Mutating a nanobody against a GyrI-like protein

The target is a GyrI-like domain-containing protein from Pseudomonadota: MEVVEQGGMTVAGVLVQAPWQRLWDEVPKAWQQVFQRAPELQALQQGPFMDVSLGLVDSAYLQLVGVRLREGAAVPRGFTAVHIPAQKLLRHRHVGPAAGIADSFGAMYAWARRHGVALGDFKLDFGYLPSGDETEHELLAGLLPEVAWRSAHAG

The starting nanobody, numbered sequentially like the target: QVQLQESGGGLVQAGGSLRLSCAASGNTSSIGTMGWYRQAPGKEREFVASISLYGSTKYADSVKGRFTISRDNAKNTVYLQMNSLKPEDTAVYYCAVTAYSRYAPDHGREYWGQGTQVTVSS

In silico complex, binder last:
Amino acid sequence: MEVVEQGGMTVAGVLVQAPWQRLWDEVPKAWQQVFQRAPELQALQQGPFMDVSLGLVDSAYLQLVGVRLREGAAVPRGFTAVHIPAQKLLRHRHVGPAAGIADSFGAMYAWARRHGVALGDFKLDFGYLPSGDETEHELLAGLLPEVAWRSAHAG
Amino acid sequence: QVQLQESGGGLVQAGGSLRLSCAASGNTSSIGTMGWYRQAPGKEREFVASISLYGSTKYADSVKGRFTISRDNAKNTVYLQMNSLKPEDTAVYYCAVTAYSRYAPDHGREYWGQGTQVTVSS
């Protein structure tokens, strides 16, 4: 568990906006779209595929799945892009299967409570592979007060 | 889809022991946390114990030191060893699991068993 200063980033991918109970069905469809374009994205991405929990807007959760773009990379046609400003995040390395990631996030929030660190709903999860063979994820949670993300207009 | 089947409930004298089992079937590779809840007549369902995929446990204060949760990941089965039973432990015990998609691993879906009756006579 480590509080880090993360520089700003642009994330491009497929956006899901849905109630909590529908994310189980909708997010896999978004990943399918992203992974179908994986060969195209390799020249544009900085680091592994990733998932962003952008928070709650009008009673719907916003999840963006895709890639962090390299500096100067164009947003792929048909992808949604957001800019995430520089901010402090709590970082944790998850080793193990995806079924354990929720427990890892739970441990991060428990650690934060013990150490007087206030976390919000903003989350990052890096480490997805098109093959599905990943064994590690880098997990990050945003400190309060939350830093607003914004749409990136790259057209 | 995950299906859960509890077993091991019954009638026991105060001070006795029971072992509950809950076997999961279906999409078992998605299962993270497994646990037990109980509901006595006229009361709200309450947490009893849980165990993470990696073996980390939590217990309600009312059962600490008397109940032990364990799991066998190869059999997709969670157990609750209940010792030093009291009449206050009388309830329907429900197995619950949280399943996670690889694609949305922090958005779990809960699955519940139909429950098994535990009755502790004085």

Every structure and outcome here comes from computation, and no affinity has been measured.

Q: The nanobody's P105, in CDR3, rests against the target's I101 and Y128. What does P105→L do?

A: It is predicted to be deleterious. The model finds no reliable placement for the mutant. Proline's compact ring restricts the backbone, and leucine may loosen the loop or crowd the site.

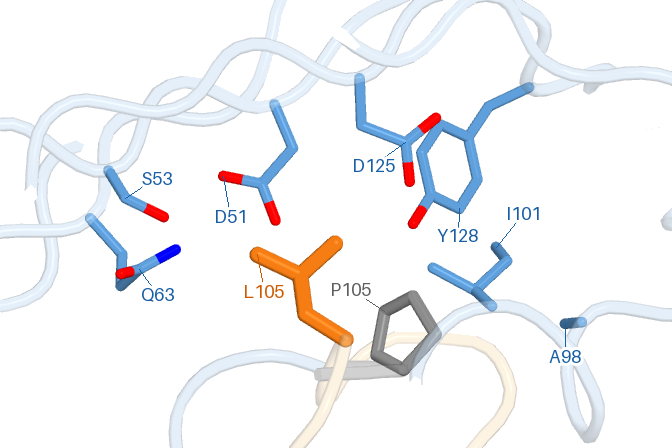
P105→L near the target's I101 and Y128, with the old side chain gray, the new one orange and target residues blue. In every panel, a dashed line is a polar contact in that particular model; the text goes by what most predictions agree on, which may be fewer bonds.

Q: G108, also in CDR3, makes no lasting contact with the target. How does G108→Y fare?

A: This mutant is much less likely to bind, by the model, and its position is uncertain. No lost contact explains that; perhaps the loop needs glycine's flexibility or small size.

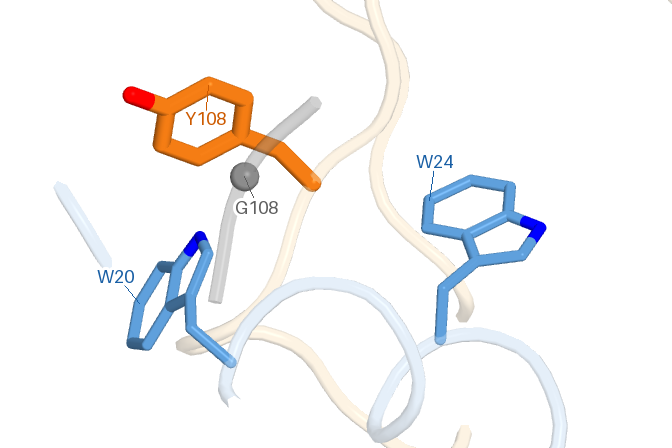
G108→Y with the target's W20 and W24.

Q: L53 in CDR2 touches the target's P97 and A99, while H107 in CDR3 touches its W20 and L23. What about L53→S with H107→R?

A: The pair is computed to be strongly unfavorable. No convincing complex emerges. Both mutations put more polar groups against hydrophobic surfaces, and either could be responsible.

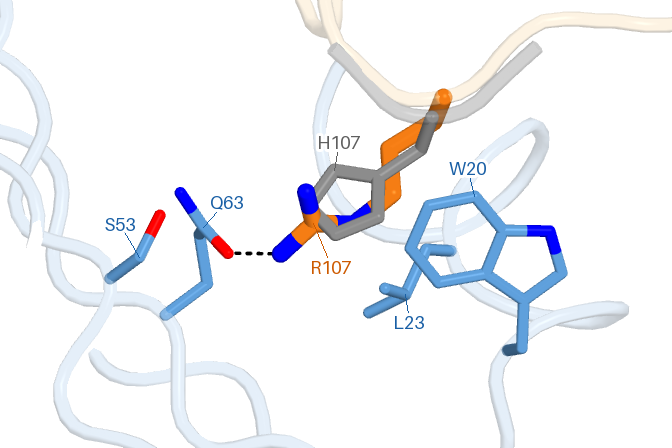
H107→R with the target's W20 and L23.

Q: CDR3's R102 lies against the target's A98 and G132, hydrogen-bonds to its L129 backbone and forms a salt bridge with its E134. What follows from R102→N?

A: A far weaker binder is expected. The model cannot place it with confidence, probably because asparagine lacks both the reach and the charge to pair with E134.

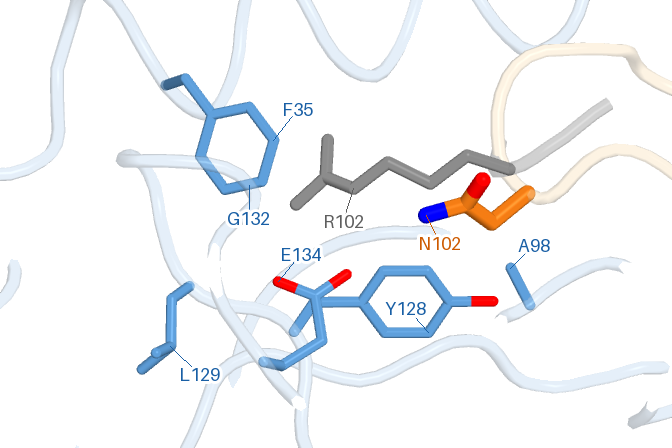
R102→N, overlaid on the earlier pose, with the target's A98, L129, G132 and E134.

Q: CDR3's Y103 contacts the target's P28, W31 and F35, and its backbone hydrogen-bonds to W31. P105 still meets the target's I101 and Y128. What if Y103→P and P105→Y come together?

A: The prediction is strongly deleterious. The binding arrangement is unresolved. Proline could distort the backbone beside W31 and tyrosine could be too bulky at 105, but their effects cannot be separated.

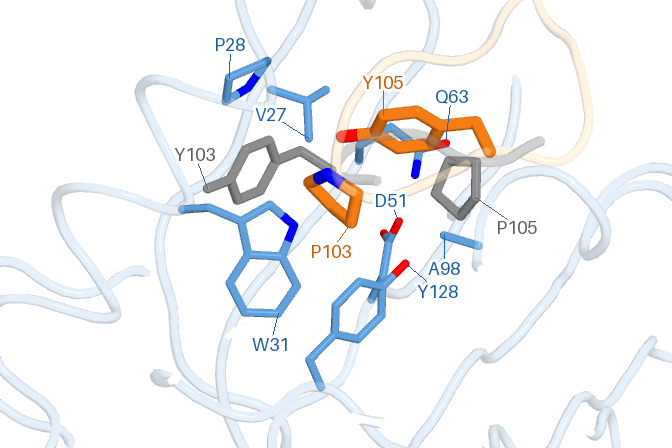
Y103→P and P105→Y, overlaid on the earlier pose, with the target's P28, W31 and Y128.

Q: D106 in CDR3 touches the target's F105 and forms a salt bridge with its K123. What happens when D106→R reverses the charge?

A: The mutant is more likely to bind, by the model, and becomes the current lead. R106 forms a salt bridge with the target's D51, hydrogen-bonds to its S53 and lies along its F105 and K123. The longer side chain apparently reaches partners that outweigh the lost pairing.

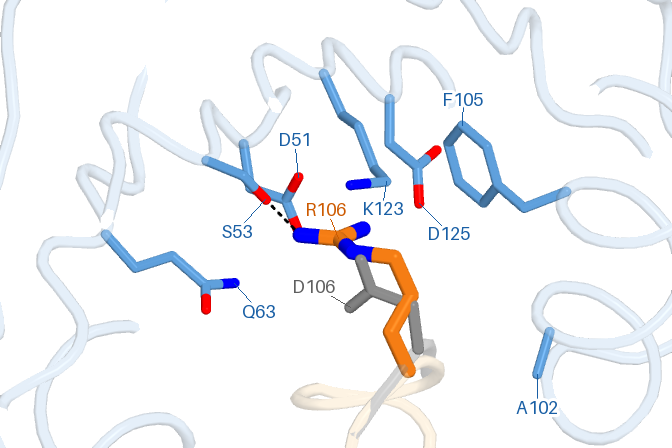
D106→R with the target's D51, S53, F105 and K123.

Q: G32 in CDR1 only grazes the target's A99. What is the effect of G32→D?

A: It is computed to be highly unfavorable against the current lead. There is no dependable pose. A side chain may not fit here, and the target's nearby D103 could also repel aspartate.

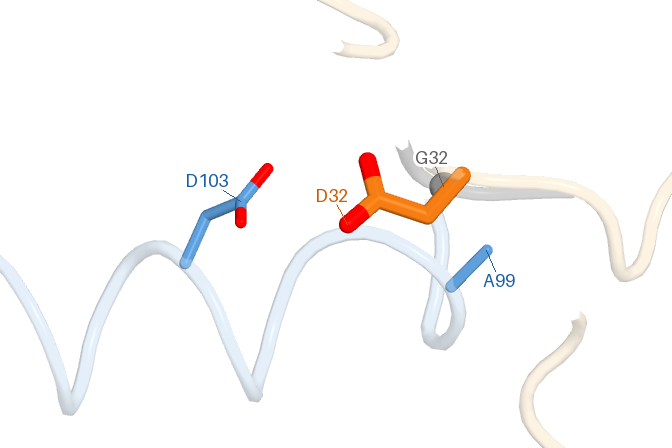
G32→D with the target's A99 and D103.

Q: In the current lead, the nanobody's P105 touches the target's A98 and I101. How does P105→W compare?

A: The mutant is expected to bind much more weakly. W105 does contact the target's I101, A102 and F105 and hydrogen-bonds to its D125, but the nanobody's R106 loses contact with F105. As with leucine, the larger residue may disturb a loop shaped by proline.

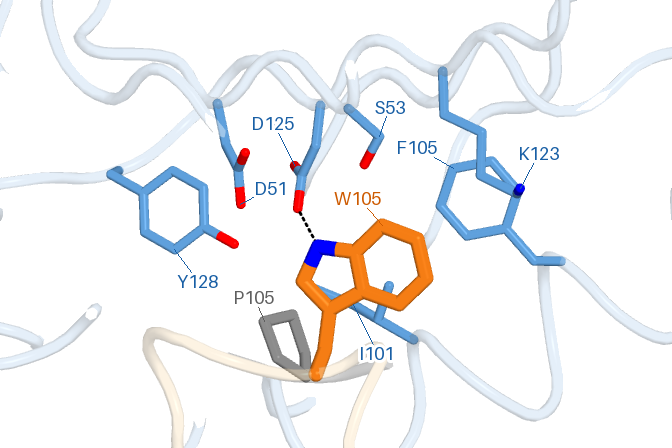
P105→W with the target's I101, F105 and D125.

Q: CDR2's Y54 touches the target's G100, and the nanobody's own A99, in CDR3, brushes the target's W24. What comes of Y54→F with A99→P?

A: Binding becomes far less likely, by the model. No trustworthy complex is found. Phenylalanine removes only a hydroxyl, whereas proline might redirect CDR3, though neither mutation is tested alone.

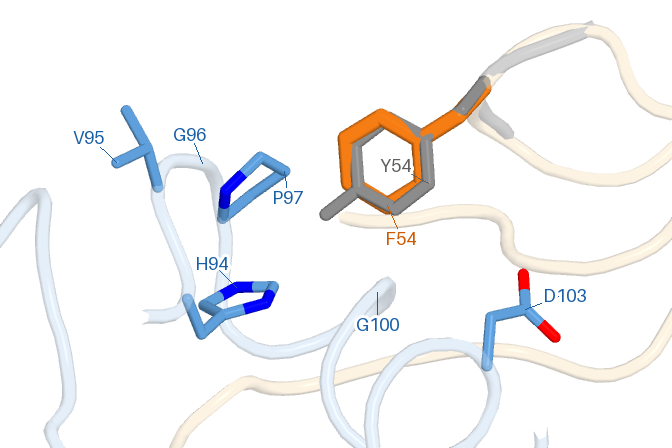
Y54→F, overlaid on the earlier pose, with the target's H94, P97 and G100.

Q: The nanobody's R102 still engages the target's A98, L129, G132 and E134. What does R102→N do now that R106 is present?

A: It is again predicted to be deleterious, though less severely. N102 only skims the target's A98, Y128, G132 and E134. The nanobody's Y103 gains contact with G132 and a hydrogen bond to the target's P130 backbone, which seemingly cannot replace arginine's interactions.

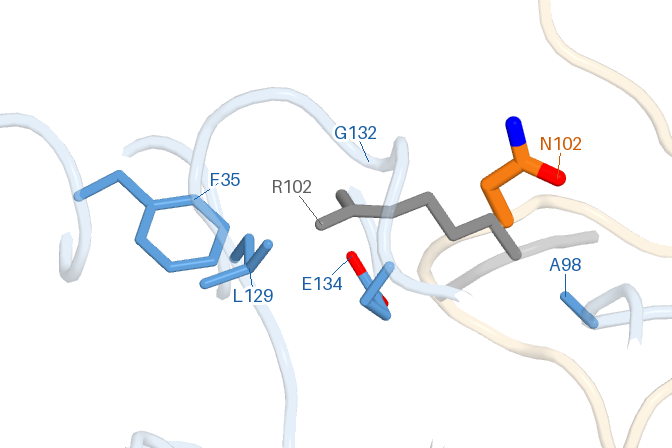
R102→N with the target's A98, L129, G132 and E134.

Q: Back in CDR1, G32 lightly touches the target's A99. How does the uncharged G32→M fare?

A: The mutation is computed to be very unfavorable. Its pose is uncertain too. Since methionine and aspartate both score poorly, limited space or a need for glycine's backbone freedom seems a better explanation than charge.

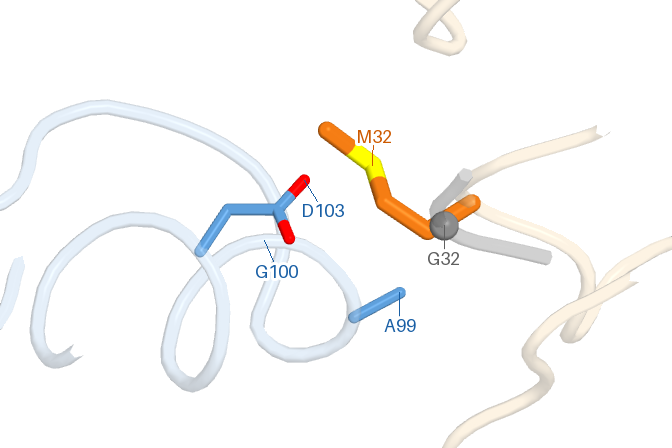
G32→M with the target's A99, G100 and D103.

Q: CDR3's H107 sits against the target's W20 and L23 and, in the current lead, hydrogen-bonds to its Q63. What about H107→V?

A: A stronger binder is expected, and it takes over as the current lead. V107 contacts the target's W20, L23 and W24, a hydrophobic patch that plausibly suits valine. The nanobody's R106 also reaches W20, and its G108 backbone hydrogen-bonds to the target's Q21. The gain comes despite R106 losing the salt bridge to D51 and R102 losing its contacts with the target's A98 and L129.

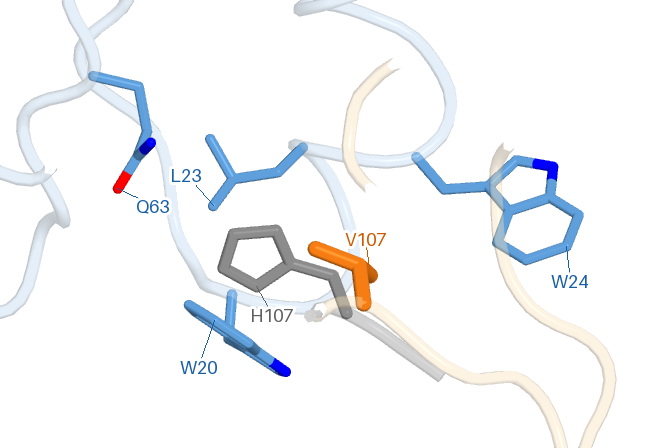
H107→V with the target's W20, L23, W24 and Q63.

Q: S101 in CDR3 rests against the target's W24. What does S101→V bring?

A: It is predicted to be strongly deleterious. V101 still touches W24. The nanobody's R102 regains the target's A98 and L129, and R106 hydrogen-bonds to the target's Q63, while the bond from G108 to Q21 disappears. These contacts do not readily explain so large a drop; the branched side chain may shift the loop.

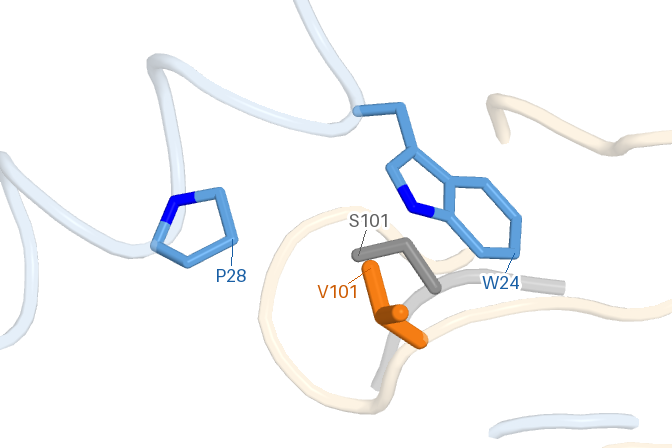
S101→V with the target's W24 and P28.

Q: CDR2's Y54 lies against the target's H94 and G100 in the current lead. What is the result of Y54→I?

A: The mutation is predicted to be neutral, and the current lead is kept. I54 has no persistent target contact, suggesting that the tyrosine contributes little.

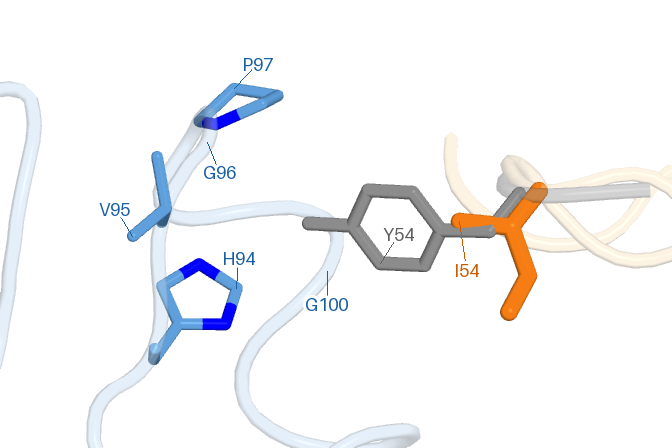
Y54→I with the target's H94 and G100.

Q: In CDR3, S101 touches the target's W24 and A104 touches its V27. How do S101→Y and A104→L fare together?

A: The mutant is expected to be a much weaker binder. The model settles on no clear arrangement. Both mutations add bulk against the target's helical surface, so crowding is plausible, although either could cause it.

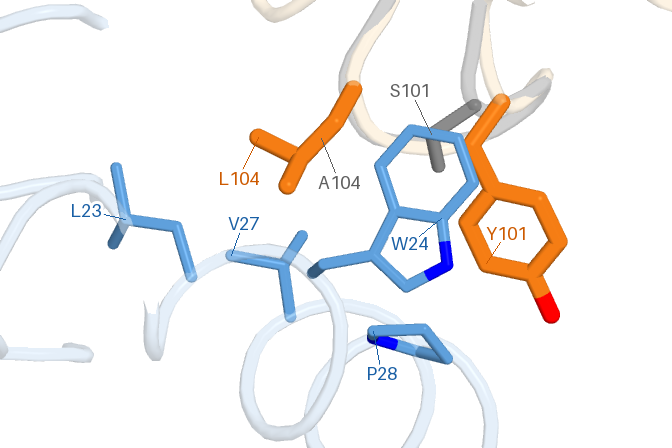
S101→Y and A104→L with the target's W24 and V27.

Q: CDR2's Y54 touches the target's H94 and G100. CDR3's Y103 meets its P28, W31, F35 and Y128, with a backbone hydrogen bond to W31. What do Y54→G and Y103→E do?

A: The pair is computed to be favorable and gives the new current lead. G54 makes no lasting contact. E103 keeps P28, W31 and the backbone bond, giving up F35 and Y128. The nanobody's R102 regains the target's A98, while its P105 loses Y128. Neither aromatic ring seems essential, but the contacts do not explain the gain, and neither mutation can be credited alone.

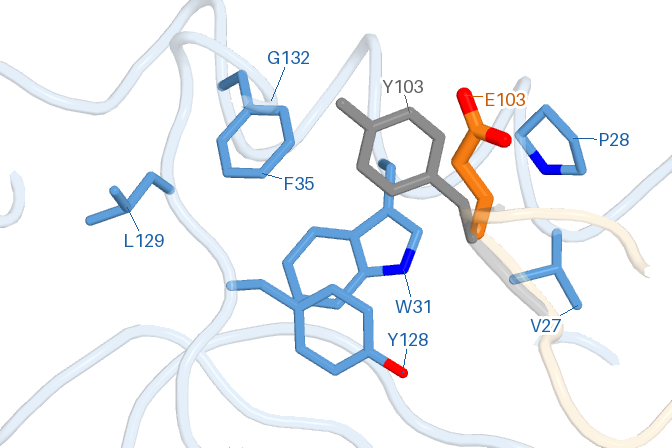
Y103→E with the target's P28, W31, F35 and Y128.

This mutant is the best design overall, carrying Y54→G, Y103→E, D106→R and H107→V. It has a confidently modelled interface and is far more likely to bind than the starting nanobody, by the model.

Its sequence is: QVQLQESGGGLVQAGGSLRLSCAASGNTSSIGTMGWYRQAPGKEREFVASISLGGSTKYADSVKGRFTISRDNAKNTVYLQMNSLKPEDTAVYYCAVTAYSREAPRVGREYWGQGTQVTVSS

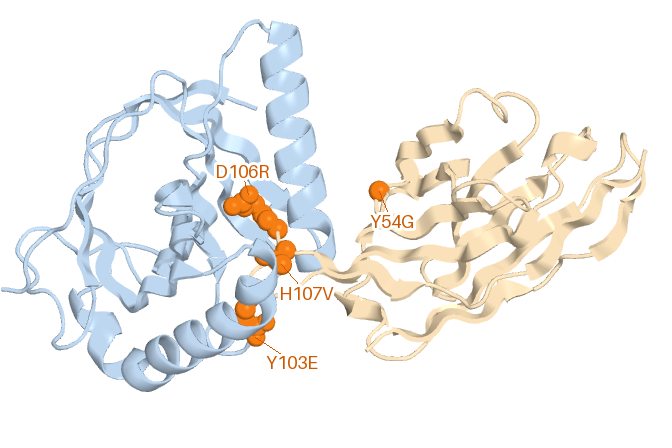
The final complex, with the target pale blue, the nanobody pale orange and side chains that differ from the start as orange spheres.

The predictions favor an interface carried mainly by CDR3. They favor arginine at 102, paired with the target's E134, and arginine at 106, lying along the target's W20, F105 and K123 and hydrogen-bonding to its S53, despite the like charge of K123. At 107 they favor a compact hydrophobic side chain against the target's W20, L23 and W24. Position 103 accepts glutamate, at least alongside G54, while keeping its backbone bond to the target's W31.

Other contacts persist without being tested alone: the nanobody's L53 with the target's A99, Y100 with the target's A99 and A102, A104 with the target's V27, and R109 with the target's W24 and, through a salt bridge, D25. The nanobody's position 54 appears to need no contact.

The predictions disfavor shortening the nanobody's R102 to asparagine, or putting larger residues in place of its G32, S101, P105 or G108. Against this target, these small residues appear worth keeping even where they make little contact.